Interviewer: What surface does this nanobody cover on its target, an ABM domain-containing protein from Alphaproteobacteria?
The target: MARVQSIARFKIHPGKTEEFKRLSANCMALAKANDTGTIRYDIFMNDDETEALVYEEFESSEAALIHFGNMGENAAAIFNIVDMEGETWGEPTGEHRKSLEEHGVKGLKPFMRFSE
The starting nanobody, numbered sequentially: QVQLVESGGGLAKPGGSLRLSCVATGTNSIILNMGWYRQAPGKDRELVAEINIGGKTNYADSVKGRFTISRDDAKNAVYLQMSDLKSEDTAVYYCNILVMGSEGGKMQMALYWGQGTRVTVSS

Designer: A mostly helical face, including target Leu65, Phe68, Gly69 and Phe79. All the structures and binding changes here come from computation, not measurement.

Interviewer: True or false: with G54E in CDR2, the binder no longer binds as well as its parent, the best design so far.

Designer: False; predicted binding is about the same. Gly54 only grazes target Ile66, and glutamate rests against it without evident benefit. Glycine stays.

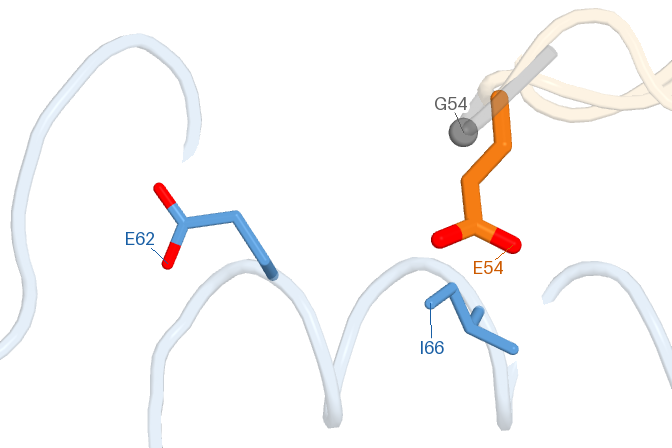
G54E beside target Glu62 and Ile66, with the old side chain gray, the new one orange and target residues blue. Throughout, dashed lines are the polar contacts of just the one model drawn; the discussion ignores those that don't recur across predictions.

Interviewer: Does M109Y in CDR3 strengthen or weaken the complex?

Designer: It weakens the predicted complex. Methionine touches target Phe68, Ala75 and Phe79; tyrosine trades Phe79 for Ala76. Its hydroxyl may suit this greasy patch poorly, and the parent stands.

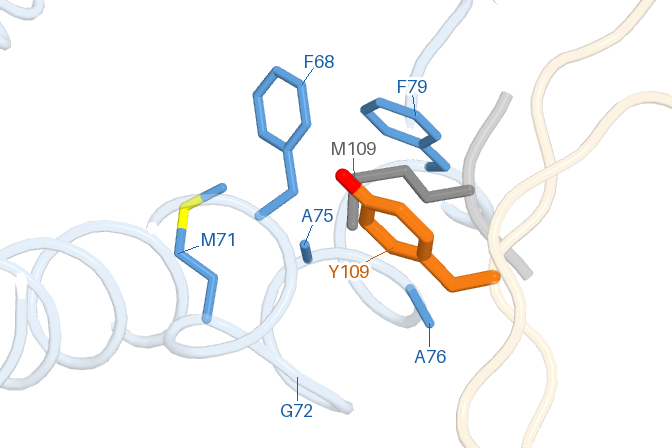
M109Y among target Phe68, Ala75, Ala76 and Phe79.

Interviewer: In which direction does L98F in CDR3 push binding?

Designer: Upward, by prediction. Leucine covers target Gly69 and Gly72, while phenylalanine also reaches Glu73 and Ala76. Glycines leave a helix surface open, which probably suits a flat ring. This mutant becomes the parent.

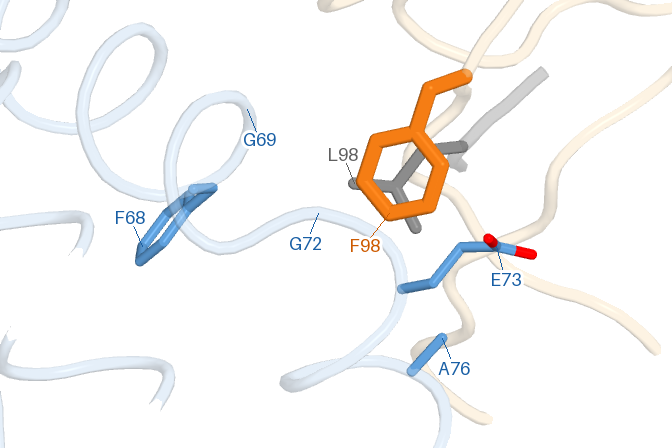
L98F with target Gly69, Gly72, Glu73 and Ala76.

Interviewer: Claim: a mutant with I30S and L32M in CDR1, plus G54I and F98N, binds about as well as the parent.

Designer: False; predicted binding is far worse, and no reliable pose emerges. In the parent, Ile30 and Leu32 both lie against target Leu65. Losing nonpolar bulk at binder positions 30 and 98 could matter, but no single replacement can be blamed.

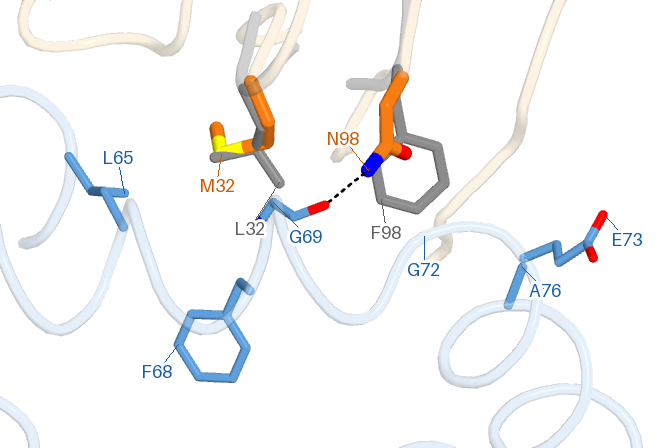
F98N and L32M near target Leu65, Phe68, Gly69 and Gly72.

Interviewer: Is the effect of Q108R in CDR3 positive, negative or null?

Designer: Null for predicted affinity. Glutamine just brushes target Phe79, and arginine finds no lasting partner, so little is lost. Glutamine remains.

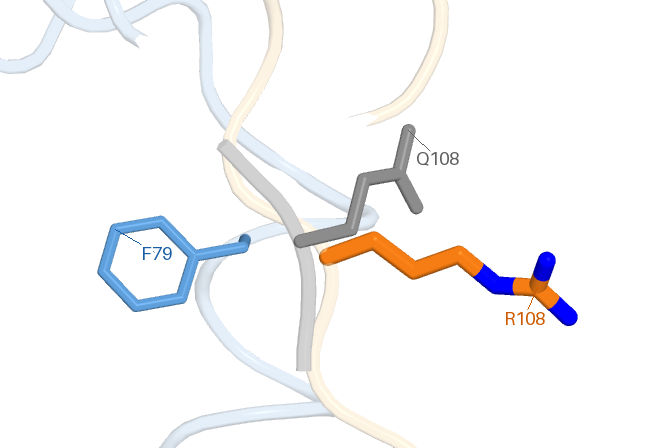
Q108R beside target Phe79.

Interviewer: Would L32K, F98Y, G101R and Q108L together be a step backward?

Designer: Yes, a large predicted one, with no dependable pose. Leu32 ordinarily meets target Leu65, Phe68 and Gly69, where burying a lysine's charge could be costly. The other replacements may contribute too, and none is kept.

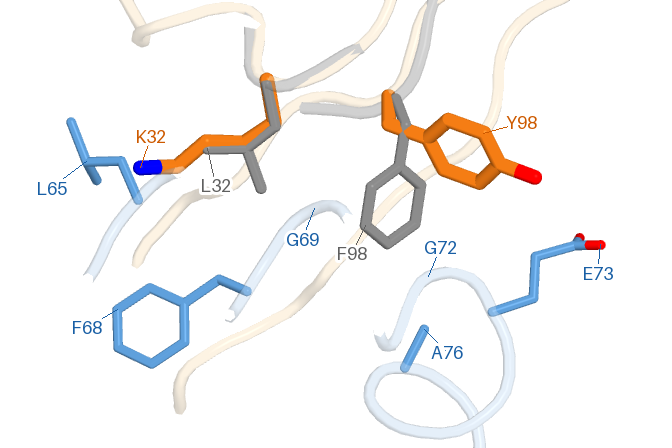
F98Y and L32K, laid onto the parent's pose, near target Leu65, Phe68 and Gly72.

Interviewer: True or false: with G54K, the binder falls short of the parent.

Designer: True, far short in the prediction. Lysine reaches target Glu62 and Ile66, which glycine only skims, but binder Ile53 loses Ile66 and Phe98 loses Glu73 and Ala76. The contacts don't explain why lysine is so disruptive where glutamate is tolerated.

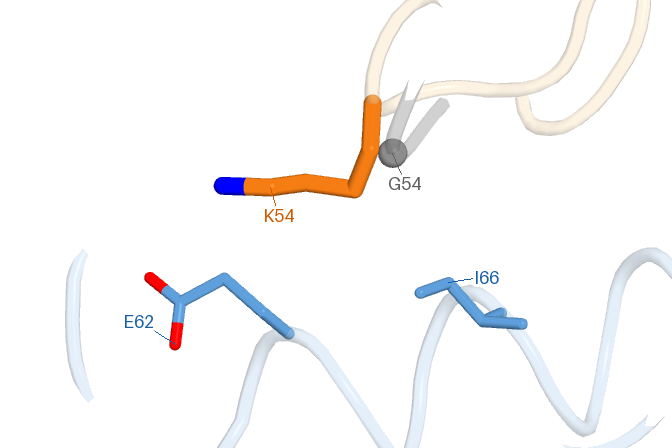
G54K beside target Glu62 and Ile66.

Interviewer: Does G104N in CDR3 strengthen or weaken the complex?

Designer: Neither, as modelled. Both residues lack any steady contact with the target, which probably explains it. The parent is unchanged.

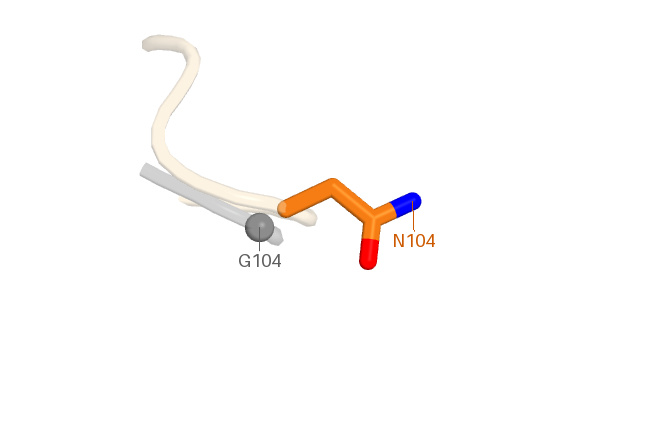
G104N, with no target residue close enough to draw.

Interviewer: Which way do I30Q, L32M, N33Y and S102I together push binding?

Designer: Sharply downward in the prediction, leaving the pose uncertain. In the parent, Asn33 hydrogen-bonds to the backbone of target Gly69, and Ser102 to target His103. Both side chains change along with two hydrophobic CDR1 contacts, so the causes can't be separated.

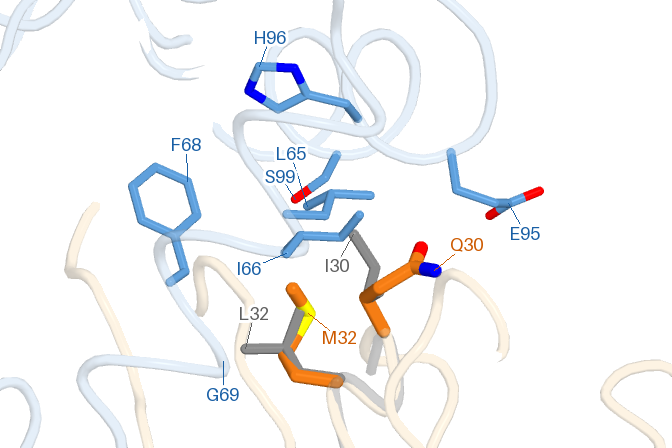
L32M and I30Q, laid onto the parent's pose, near target Leu65, Phe68 and Glu95.

Interviewer: Claim: the S102V mutant, in CDR3, and the parent bind about equally.

Designer: True, as computed. Valine gives up serine's hydrogen bonds to target His103 but leans on that residue and target Glu102. Those bonds seem dispensable, though serine stays.

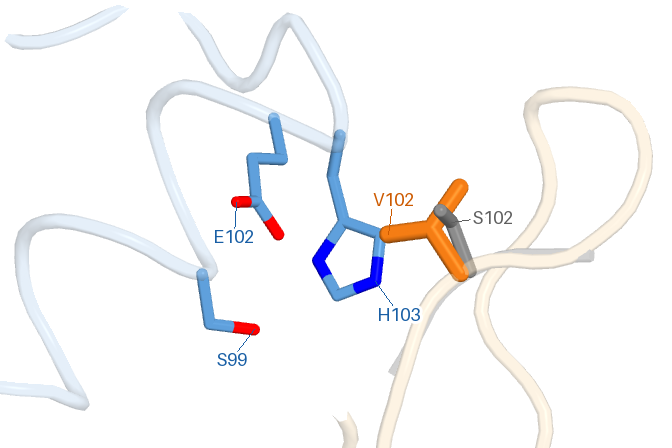
S102V near target Ser99, Glu102 and His103.

Interviewer: Is the effect of F98R positive, negative or null?

Designer: Strongly negative for predicted affinity. Arginine forms a salt bridge with target Glu73 and still touches Gly72, but loses Gly69 and Ala76. Binder Asn33 also loses its hydrogen bond. The charge pair apparently can't make up for the ring's fit, so phenylalanine stays.

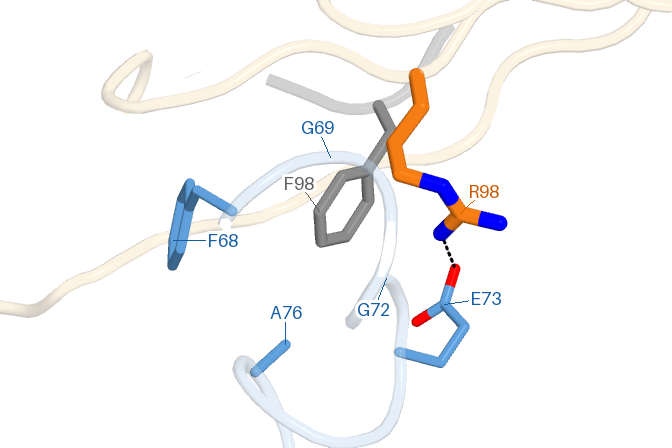
F98R with target Gly69, Gly72, Glu73 and Ala76.

Interviewer: Would combining N52G and I53E in CDR2 with S102D and Q108E be a step backward?

Designer: Yes, predicted binding worsens greatly. Ile53 sits on target Leu65 and Ile66; glutamate there loses Ile66 and approaches the like-charged Glu95. Asp102 hardly reaches target His103, and binder Asn33 leaves Gly69. Repulsion is plausible, but isn't isolated here.

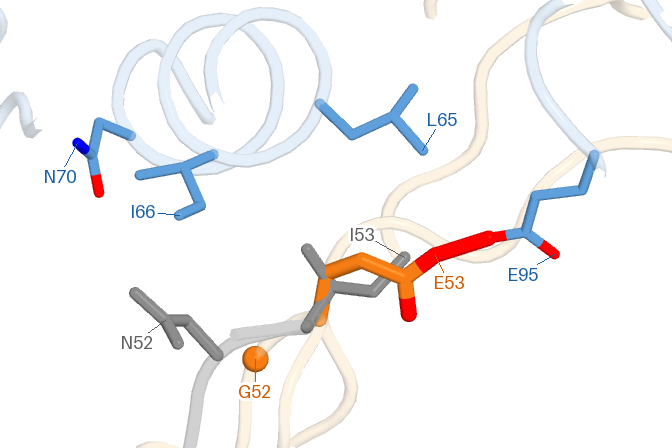
I53E and N52G near target Leu65, Ile66, Asn70 and Glu95.

Interviewer: True or false: with N33D, N52F, F98H and S102A, the binder no longer matches the parent.

Designer: True; it is predicted to bind far less well, without a trustworthy pose. Aspartate lacks the amide hydrogens that Asn33 can offer target Gly69, and histidine is more polar than Phe98. Either might hurt, but the result belongs to the whole set.

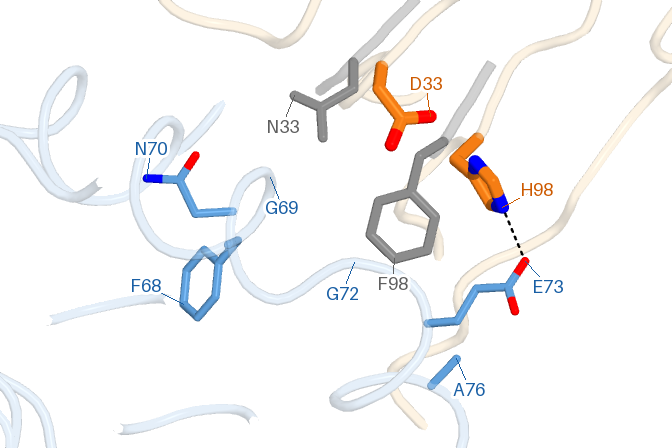
F98H and N33D near target Gly69, Gly72 and Glu73.

Interviewer: Does S102R strengthen or weaken the complex?

Designer: Neither, by prediction. Arginine keeps the backbone hydrogen bond and packing with target His103, losing serine's other bond. The position again looks tolerant, and the parent stands.

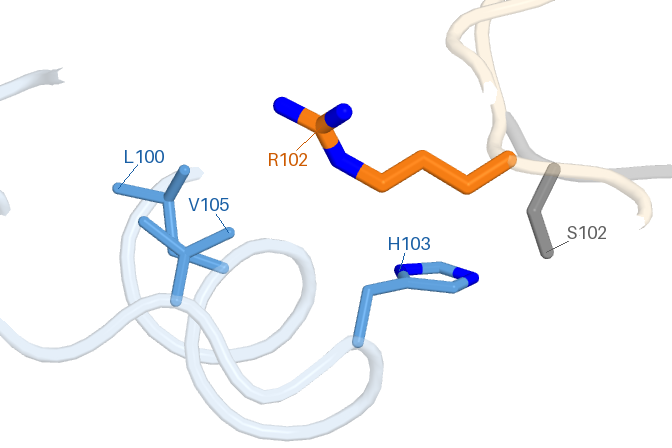
S102R near target Leu100, His103 and Val105.

Interviewer: In which direction do E103I, M107Y, M109F and L111F, all in CDR3, push binding?

Designer: Upward, as modelled. Met107 barely reaches the target, whereas Tyr107 hydrogen-bonds to target Ser99 and rests on His103. Phe109 keeps methionine's nonpolar partners, and Phe111 adds target Gly72 to leucine's Glu73. Binder position 103 has no steady contact either way, and Phe98 loses Glu73 and Ala76. The credit goes to the set, which becomes the parent.

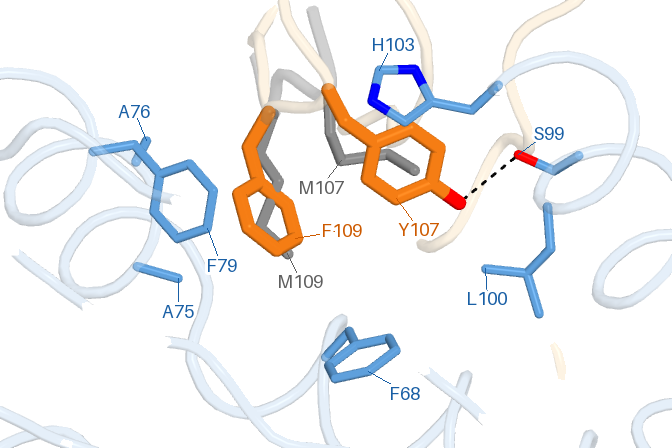
M109F and M107Y with target Phe68, Phe79, Ser99 and His103.

Interviewer: Claim: the N52Y mutant and this parent bind about equally.

Designer: False; the mutant is predicted to bind better. Asparagine only grazes target Ile66 and Asn70, while tyrosine lies against Gly69 and Asn70, probably covering the open helix more fully. Binder Phe98 gives up Gly69, and Lys56 gains a hydrogen bond to target Asn34. This is the new parent.

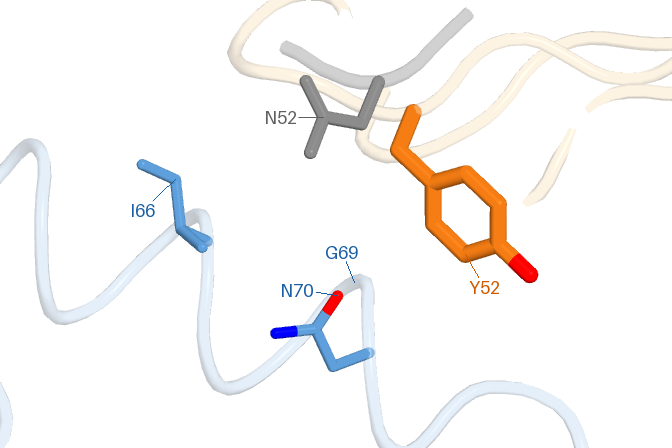
N52Y beside target Ile66, Gly69 and Asn70.

Interviewer: Is the effect of Y107L positive, negative or null?

Designer: Strongly negative in the prediction. Tyrosine hydrogen-bonds to target Ser99 and nestles against Ser99, Leu100 and His103; leucine touches Met84 instead. The ring, the hydroxyl or both seem to be needed to engage that helix. Tyrosine stays.

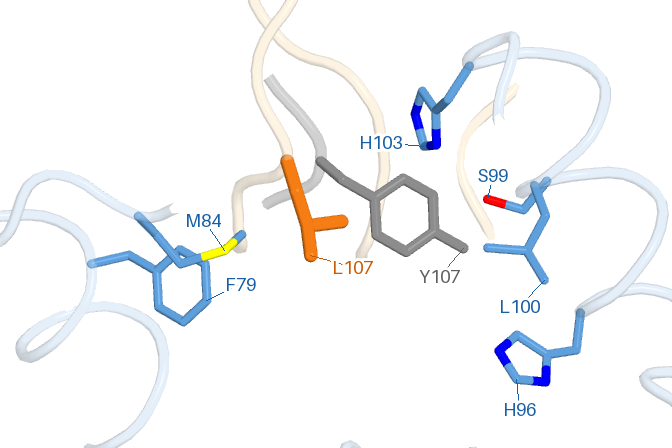
Y107L among target Met84, Ser99, Leu100 and His103.

Interviewer: Which design is best overall?

Designer: The one carrying N52Y, L98F, E103I, M107Y, M109F and L111F. It has a confidently modelled interface and is predicted to bind far better than the start.
Its sequence: QVQLVESGGGLAKPGGSLRLSCVATGTNSIILNMGWYRQAPGKDRELVAEIYIGGKTNYADSVKGRFTISRDDAKNAVYLQMSDLKSEDTAVYYCNIFVMGSIGGKYQFAFYWGQGTRVTVSS

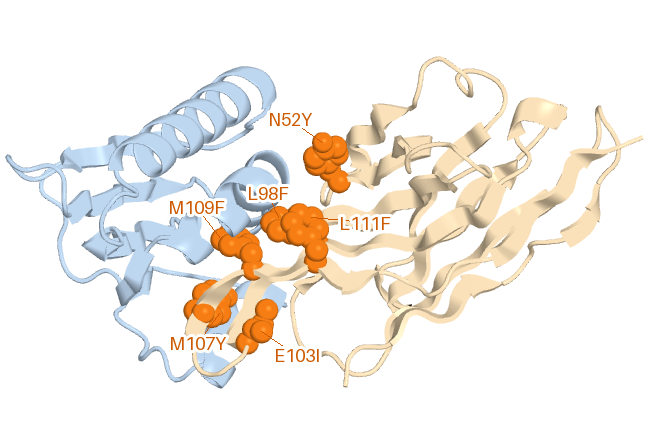
The final complex, with the target pale blue, the binder pale orange and side chains that differ from the start as orange spheres.

Interviewer: What does this target want from a binder?

Designer: The predictions favor aromatic side chains against its helices: Tyr52 over target Gly69 and Asn70, Phe98 over Gly72, and Tyr107 at Ser99, Leu100 and His103. Phe109 meets the nonpolar patch around target Phe68 and Phe79, with Phe111 nearby, though neither is tested alone.

The favored designs also keep hydrophobic Ile30, Leu32 and Ile53 around target Leu65, and Asn33 bonded to the Gly69 backbone, but these too only change in groups. Binder positions 102, 104 and 108 tolerate the single replacements tried. The predictions argue against lysine at 54, arginine at 98, leucine at 107 and tyrosine at 109, and against trading a well-fitted ring for a salt bridge.